# Substitutions in a nanobody against a bacterial prohead serine protease domain-containing protein

Our target was a bacterial prohead serine protease domain-containing protein: MAGKNGDALGTVWGWASTEALDSQGDIISTGAVKEALGAYSRWRNVREMHEPRAIGVASHLSLMPKGLLVGADIYDKKCWDKIKRGIYKGFSVGGVVTSKRPRNFEGKTVDVITGMTIAEISVVDQPANPEAGFILVCERKE

Our starting nanobody, numbered sequentially along its chain, was: DVQLQASGGGSVQAGGSLRLSCVASQNISSFFAFGWYRQVPGSQRERVALIIFGVTYYAGSVEGRFTISRDNAKNSIYLQMNNLKPEDSAVYYCRAYNGGGYWGQGTQVTVSS

The two are predicted to dock like this:
């Protein structure tokens, strides 16, 4: 039996989170992501620009030493076109910070997020985390 | 620095088979994805196969004929190429991903009619 038309348009892969210093001066610890991932995994919702509009599913989630690797299946055509055109450039996690502590980094204090929730993972045009750019864009062929 | 060595290229008649190997200087379990690419002079590199967490992707031109695999015990990634055609002639490169991607040295495949 052949697969149905209207399956995911493709899968985009990349880091949703790493311990890199982000553009807001924060570091999300791998421990914070680990604690939050269980709840997120029940829904695996993928949004567009943190808008309340689901456009895909995180069909693959793997917490690795570097961070959270995501494979996001994209079902929305407009979103997929923006990914292919390079308008959307990476992932961003959305949620609530529940704990943090300061850390000295090269003579400056930065905040390390040690606890959080993950309400959604988005595709975005400018990831705050410099390592959260898309790594692999895999179009499904019919 | 990550080093990748691709091997197994050579000359083969159309319809034949070749198996390419790629060995990494680091343990391949530290990478989340591997790809095989090919390049014909004057063209950009084309991804022909990718493996990521057991999910495989193939270019339409090779689907059903090529198989990518990994063997962590041998620290190797393979490309099994069956039913080869003259248009498969190219330099083949492996690539490994653990953040950005790392390229290997190429190996020439030549398929004669």
């Amino acid at each position: 039996m052949a697969g149905k038309n209207g399956d995911a348009l493709g899968t985009v892969w990349g880091w949703a989170s790493t311990e890199a210093l982000d553009s807001q001066g924060d570091i999300i610890s791998t421990g914070a992501v680990k604690e939050a991932l269980g709840a997120y995994s029940r829904w695996r919702n993928v949004r567009e620009m943190h808008e309340p509009r689901a456009i895909g599913v995180a069909s693959h989630l793997s917490l690795m030493p570097k961070g959270l690797l995501v494979g996001a299946d994209i079902y929305d055509k407009k979103c997929w076109d923006k990914i292919k055109r390079g308008i959307y450039k990476g992932f961003s996690v959305g949620g609530v910070v529940t704990s943090k502590r300061p850390r000295n980094f090269e003579g400056k204090t930065v905040d390390v997020i040690t606890g959080m929730t993950i309400a959604e993972i988005s595709v975005v045009d400018q990831p705050a985390n410099p390592e959260a750019g898309f790594i692999l864009v895999c179009e499904r062929k019919e | 620095d990550v080093q990748l060595q691709a091997s197994g290229g050579g000359s083969v008649q159309a319809g034949g088979s070749l198996r390419l190997s790629c060995v990494a200087s680091q343990n391949i379990s530290s990478f989340f994805a591997f790809g095989w690419y090919r390049q014909v002079p004057g063209s950009q590199r084309e991804r022909v196969a990718l493996i990521i967490f057991g999910v495989t992707y193939y270019a339409g031109s090779v689907e059903g004929r090529f198989t990518i695999s990994r063997d962590n015990a041998k620290n190797s990634i393979y490309l099994q190429m069956n039913n080869l055609k003259p248009e498969d002639s190219a330099v083949y490169y492996c690539r490994a991903y653990n953040g950005g991607g790392y390229w290997g040295q190429g190996t020439q495949v030549t398929v004669s009619s």

Everything said here about structures and binding comes from computational prediction, with nothing measured.

## Tyr57Leu

We began in the binder's CDR2, where Tyr57 hydrogen-bonded to target Trp13 and rested against Cys138. When Tyr57Leu was evaluated for binding, the prediction was strongly unfavorable. The mutant could not be placed reliably on the target, perhaps because leucine lacked both the ring and the hydroxyl.

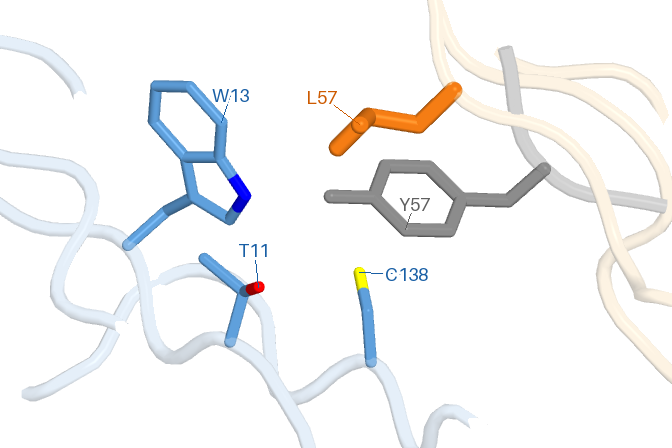
Tyr57Leu, with the old side chain gray, the new one orange, and target Thr11, Trp13 and Cys138 blue. Only one of the repeated predictions is pictured each time, with dashes for its possible hydrogen bonds; a bond that most other predictions lack is treated as absent in the text.

## Leu50Thr + Tyr57Asn

This mutant put small polar residues at Tyr57 and at Leu50, which lay against target Leu136. With both in place, predicted engagement was far worse than for the parent sequence. Again no dependable binding mode emerged. Lost hydrophobic surface was a plausible cause, though neither substitution could be singled out.

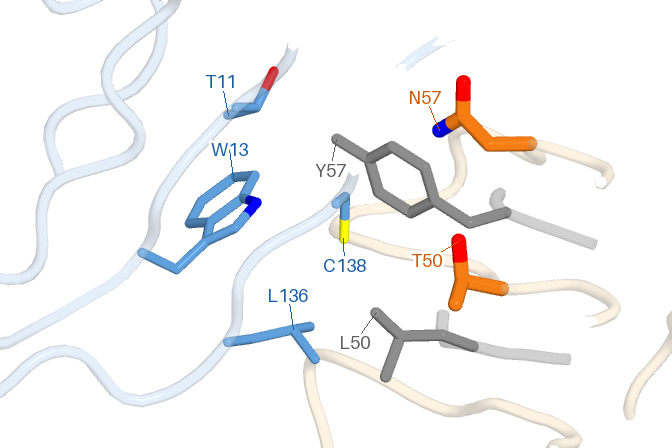
Leu50Thr + Tyr57Asn beside target Trp13, Leu136 and Cys138.

## Ala33Ile

In CDR1, Ala33 only grazed target Leu136. Consider Ala33Ile, which worsened predicted binding sharply. Isoleucine did pack against Leu136, but the binder shifted, its Phe32 losing target Ile135 and its Tyr97 losing Leu136. The extra bulk seemed to displace useful neighbors.

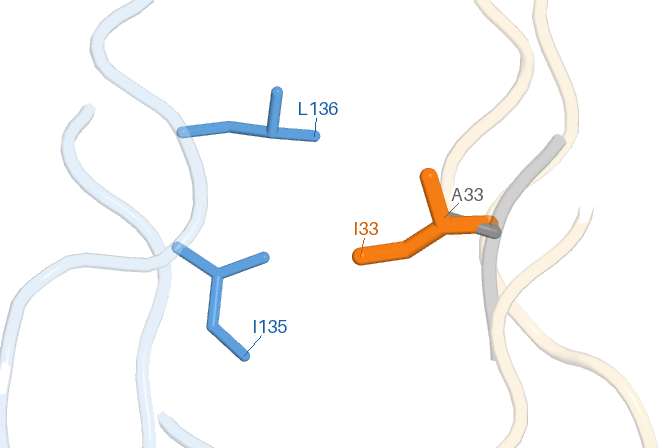
Ala33Ile with target Ile135 and Leu136.

## Tyr57Arg

Here a long, charged side chain replaced the tyrosine that met target Trp13 and Cys138. The prediction for Tyr57Arg, in summary: a setback. Arginine only brushed target Gly3, Val137 and Cys138. The binder shifted and traded contacts elsewhere, apparently without making up for the ring.

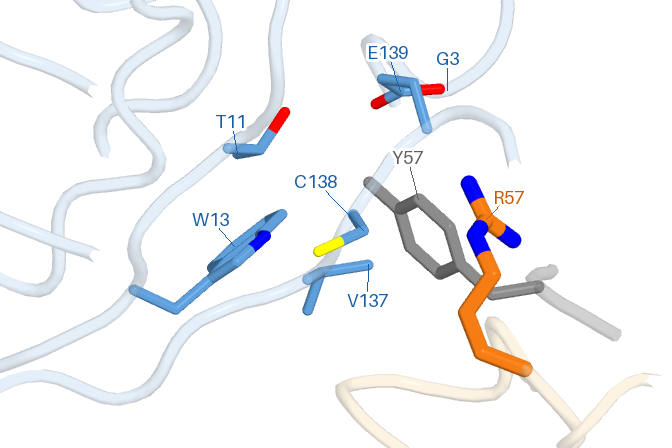
Tyr57Arg among target Gly3, Trp13, Val137 and Cys138.

## Leu50Arg

Arginine next replaced Leu50, the CDR2 partner of target Leu136. Edited this way, the binder was expected to bind less strongly. Yet Arg50 hydrogen-bonded to the backbone of target Val137 and leaned on Cys138. The cost of partly burying a charge may have outweighed those gains.

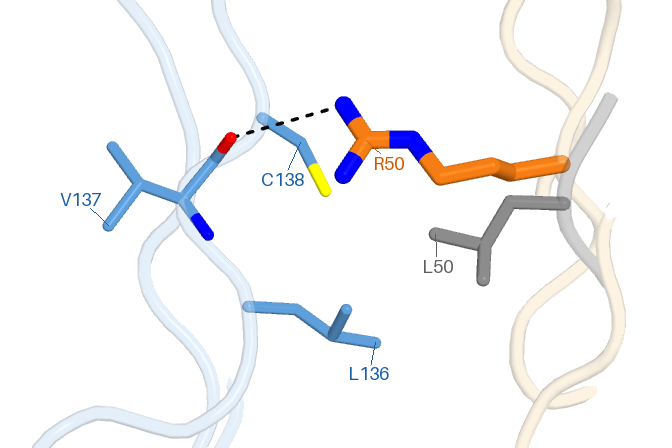
Leu50Arg against target Leu136, Val137 and Cys138.

## Phe32Arg + Tyr57Met

CDR1's Phe32 sat among target Trp15, Met64, Leu69 and Ile135, while Tyr57 met Trp13 and Cys138. The Phe32Arg + Tyr57Met mutant was predicted to perform worse than the parent sequence. It docked differently, with Arg32 on target Ile135 and Met57 on Trp13. Arginine probably suited the greasy patch poorly, but the two effects could not be separated.

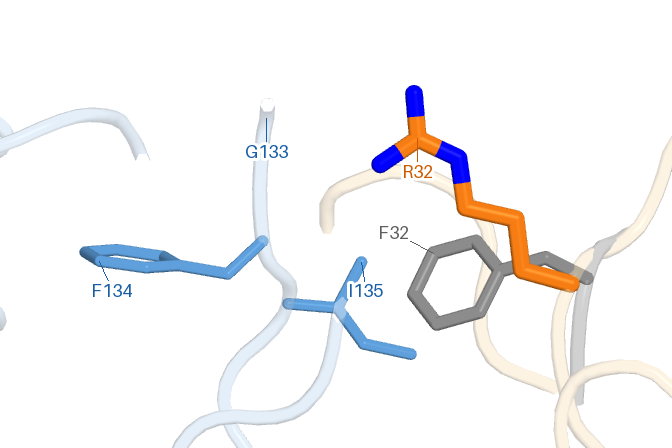
Phe32Arg near target Gly133, Phe134 and Ile135, with the old binder laid onto the new pose.

## Phe32Trp + Ile52Phe

This pair enlarged Phe32, in its hydrophobic patch, and CDR2's Ile52, which touched target Trp13 and Leu136. The computed verdict on binding was strongly unfavorable. No convincing complex formed, suggesting that one or both larger rings did not fit.

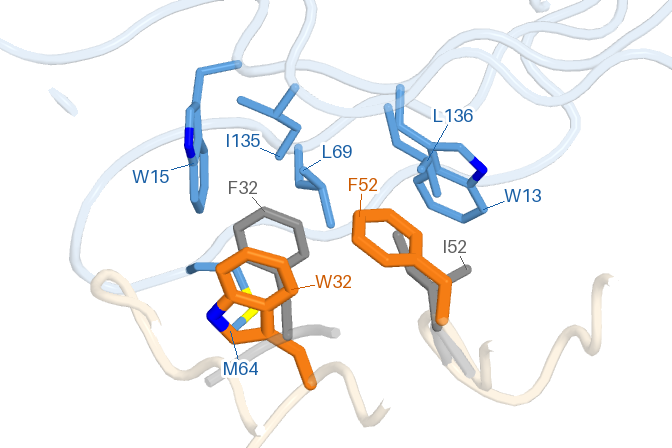
Phe32Trp + Ile52Phe with target Trp13, Trp15, Met64, Leu69, Ile135 and Leu136.

## Phe53Pro

CDR2's Phe53 lay across target Ser62, Met64 and Leu69. With Phe53Pro in place, the target was predicted to be engaged better, and this mutant became the parent sequence.

Proline kept the Met64 and Leu69 contacts, and the binder resettled. Its Phe32 exchanged target Met64 for Trp13 and Gly14, its framework Arg47 hydrogen-bonded to the backbone of target Leu136 and Val137, and its Leu50 and Ile52 now rested on Val137. Notice that Tyr57 lost its hydrogen bond to target Trp13, so that bond was dispensable here. Proline may have stiffened the loop in a shape that suited this register.

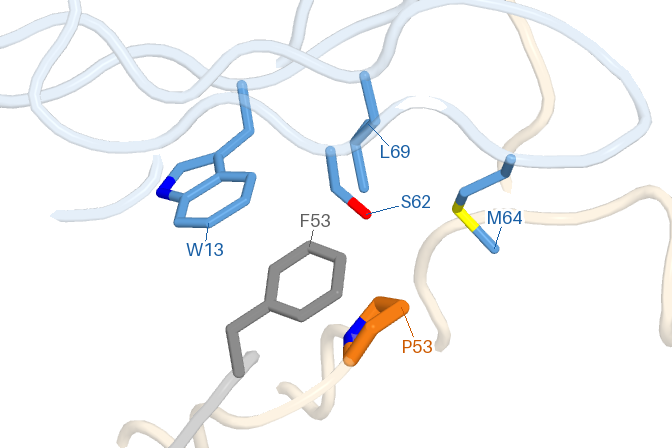
Phe53Pro beside target Trp13, Ser62, Met64 and Leu69.

## Phe32Val

Phe32 now spanned target Trp13, Gly14, Trp15, Leu69 and Ile135. Take Phe32Val, which weakened modelled binding. Valine no longer reached Trp13 or Gly14, and the binder slid, losing both Arg47 hydrogen bonds. The ring likely helped hold the new register.

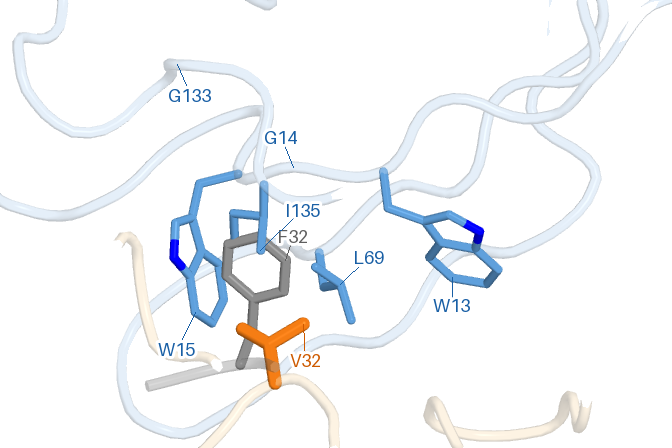
Phe32Val among target Trp13, Gly14, Trp15, Leu69 and Ile135.

## Leu50Ile

Leu50, now against target Ile135 and Val137, was exchanged for its isomer. In short, Leu50Ile was predicted to be neutral, and it was not carried forward. Isoleucine kept only Val137, which was apparently enough for a hydrophobic residue of this size.

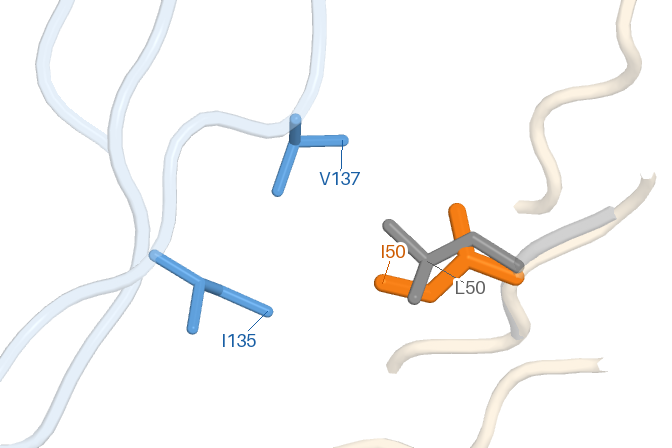
Leu50Ile with target Ile135 and Val137.

## Leu50Thr + Tyr58Arg

Threonine replaced that same leucine, and arginine replaced CDR2's Tyr58, which had no lasting target contact. In the prediction, this mutant performed worse than the parent sequence. Thr50 kept target Val137 but not Ile135, binder Arg47 stopped packing against Val137, and Arg58 found no partner. Threonine may have been too small or polar, though Arg58 could have contributed.

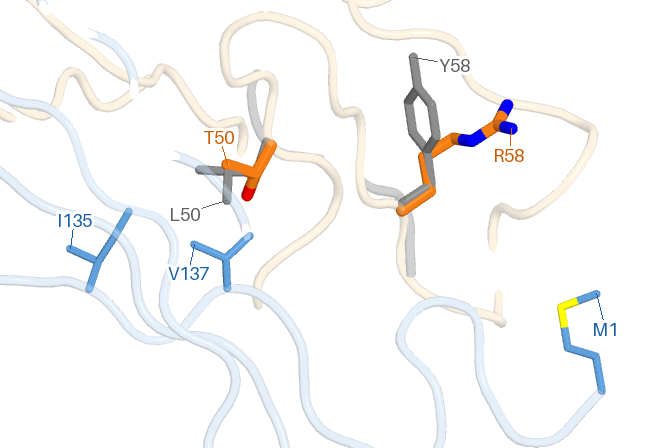
Leu50Thr + Tyr58Arg with target Met1, Ile135 and Val137.

## Leu50Glu + Ile52Pro

Leu50 and Ile52 shared target Val137 and reached Ile135 and Trp13, respectively. Given Leu50Glu + Ile52Pro, the binder was expected to bind far less strongly. Both positions moved onto target Leu136, Phe32 lost target Gly14 and Trp15, and Arg47 lost its bond to the Leu136 backbone. A charge on a hydrophobic surface, a second consecutive proline, or both could have been responsible.

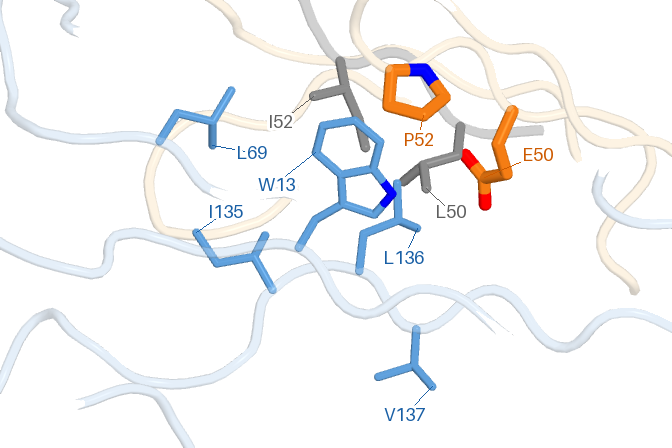
Leu50Glu + Ile52Pro near target Trp13, Ile135, Leu136 and Val137.

## Phe32Trp + Tyr97Val

This mutant enlarged Phe32, in the patch around target Trp15, and shrank CDR3's Tyr97, which leaned on target Ile135. Its predicted effect on binding was unfavorable. Both new residues kept the old partners, so the contacts did not explain the result.

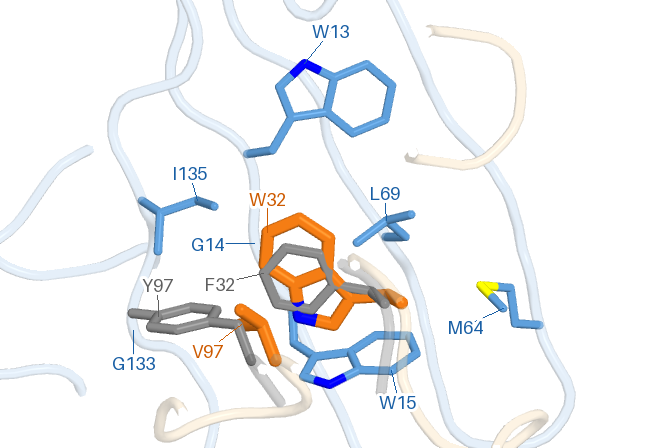
Phe32Trp + Tyr97Val among target Trp13, Gly14, Trp15, Leu69 and Ile135.

## Ile52Leu + Asn98Gly

Ile52 bridged target Trp13 and Val137, while CDR3's Asn98 skimmed target Trp15, Lys66 and Glu131. With Ile52Leu + Asn98Gly in place, modelled engagement improved, and both joined Phe53Pro in the parent sequence. Leu52 kept the same partners, and Gly98 still skimmed Trp15 and Lys66, so the contacts offered little explanation. Leucine may have fitted more comfortably, or glycine may have relaxed CDR3, but neither was tried alone.

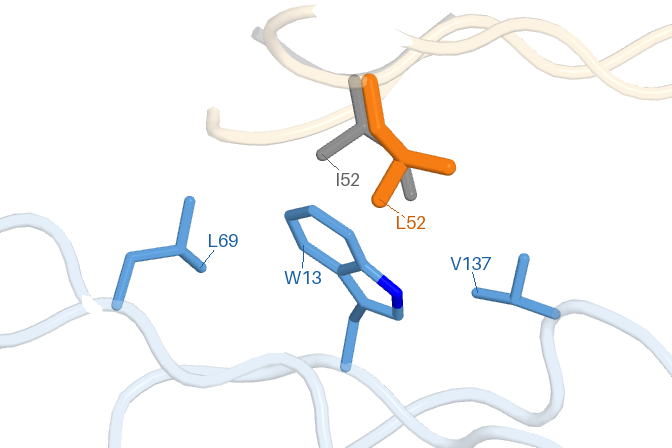
Ile52Leu beside target Trp13, Leu69 and Val137.

## Gly54Arg + Gly99Asp

Two glycines became charged residues: CDR2's Gly54, with no regular partner, and CDR3's Gly99, which lightly touched target Trp15, Pro130, Glu131 and Gly133. The predicted result for the pair: a setback. Arg54 made no stable contact, and Asp99 only grazed target Trp15, Lys66 and Ile135. Either could have disturbed a loop that relied on glycine's flexibility.

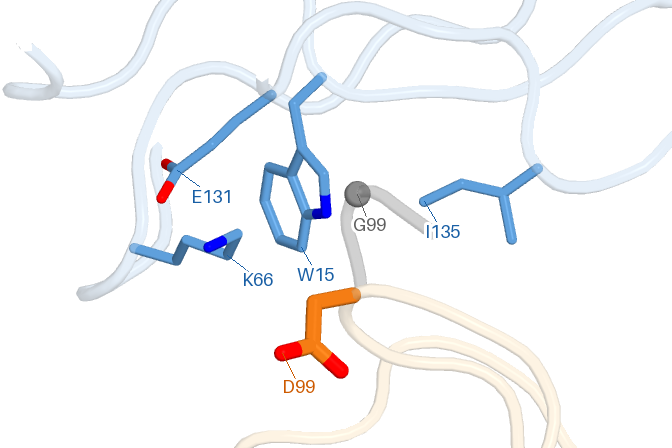
Gly99Asp with target Trp15, Lys66, Glu131 and Ile135.

## Gly99Asp

Gly99, close to target Trp15 and the Glu131 loop, was then changed alone. Carrying Gly99Asp, the binder was expected to bind less strongly, even without Arg54. Aspartate just reached target Lys66, and the binder shifted, its Phe32 leaving target Trp13 and Gly14 and its Arg47 losing the bond to Leu136. Crowding or repulsion from Glu131 may have caused this.

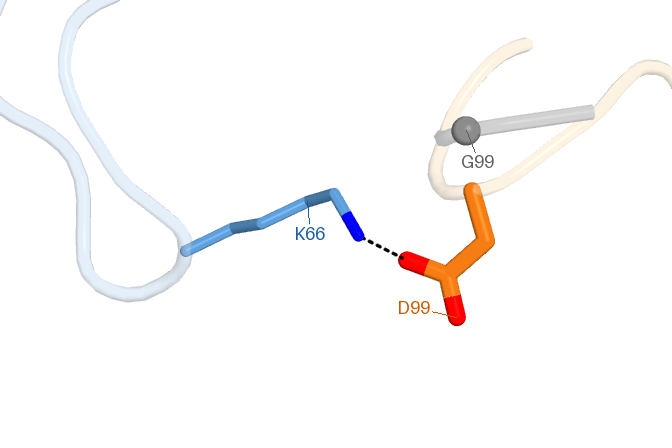
Gly99Asp near target Lys66, with the old binder laid onto the new pose.

## Gly100Asp + Gly101Gln

Farther along CDR3, neither Gly100 nor Gly101 touched the target consistently. The Gly100Asp + Gly101Gln mutant was predicted to perform on par with the parent sequence, which was retained. Asp100 remained without a partner and Gln101 only brushed target Ile135, suggesting room to spare here.

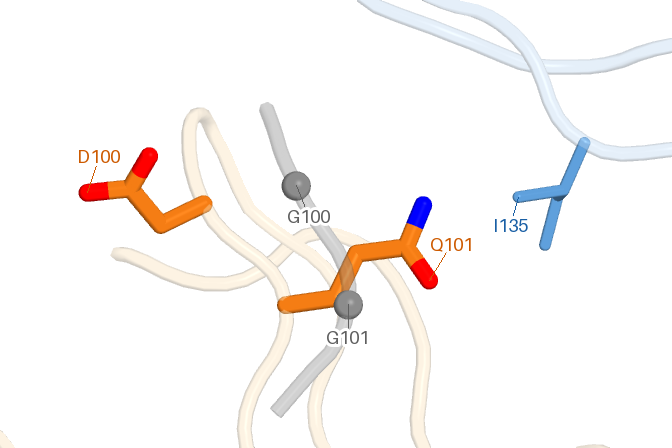
Gly100Asp + Gly101Gln with target Ile135.

## Gly99Tyr

An aromatic ring replaced Gly99, beside target Trp15 and the Glu131 loop. Consider the effect of Gly99Tyr, which was to weaken predicted binding. Tyrosine did pack against Glu131. Since charged and uncharged replacements both fared worse, this position probably depended on glycine's small size or backbone freedom.

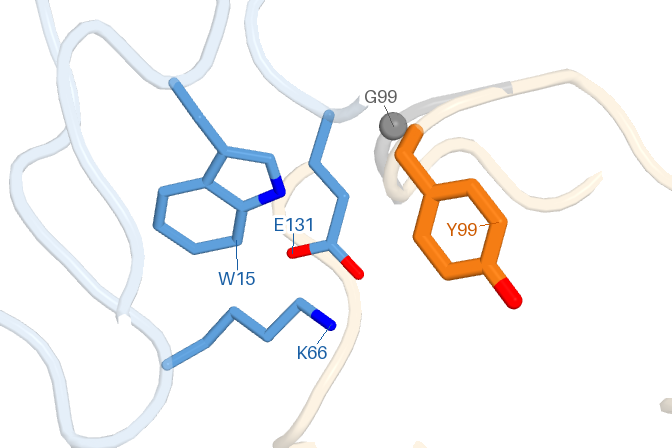
Gly99Tyr beside target Trp15, Lys66 and Glu131.

## Ile52Leu + Phe53Pro + Asn98Gly

The best design carried these three substitutions. Its interface was modelled with confidence, and its predicted binding was far better than at the start.

Its sequence was: DVQLQASGGGSVQAGGSLRLSCVASQNISSFFAFGWYRQVPGSQRERVALILPGVTYYAGSVEGRFTISRDNAKNSIYLQMNNLKPEDSAVYYCRAYGGGGYWGQGTQVTVSS

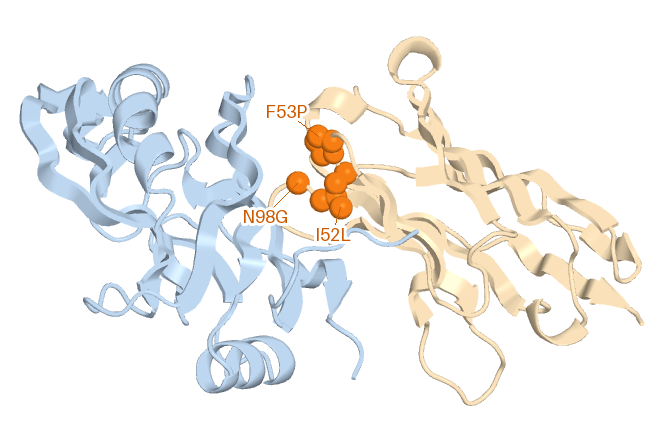
The whole complex, with the target pale blue, the binder pale orange, and the side chains changed by Ile52Leu + Phe53Pro + Asn98Gly as orange spheres.

So what did this target want? The predictions favored closely fitted hydrophobic side chains over its Trp13, Trp15, Leu69, Ile135 and Val137. Binder Phe32 was central: valine did worse there, as did the double mutants containing tryptophan or arginine. Medium aliphatic residues suited positions 50 and 52. Pro53 covered target Leu69, Val55 met Trp13, Tyr57 lay on Val137 and Cys138, and Tyr97 rested on Ile135. Framework Arg47 supplied the hydrogen bonds, to the target backbone at Leu136 and Val137.

In the binder's loops, the predictions favored proline at 53, glycine at 99, and glycine at 98 together with Leu52. They argued against replacing Tyr57, adding bulk at 33 or putting a charge at 50. A new contact alone was a poor guide, since several mutants gained one while their predicted binding fell.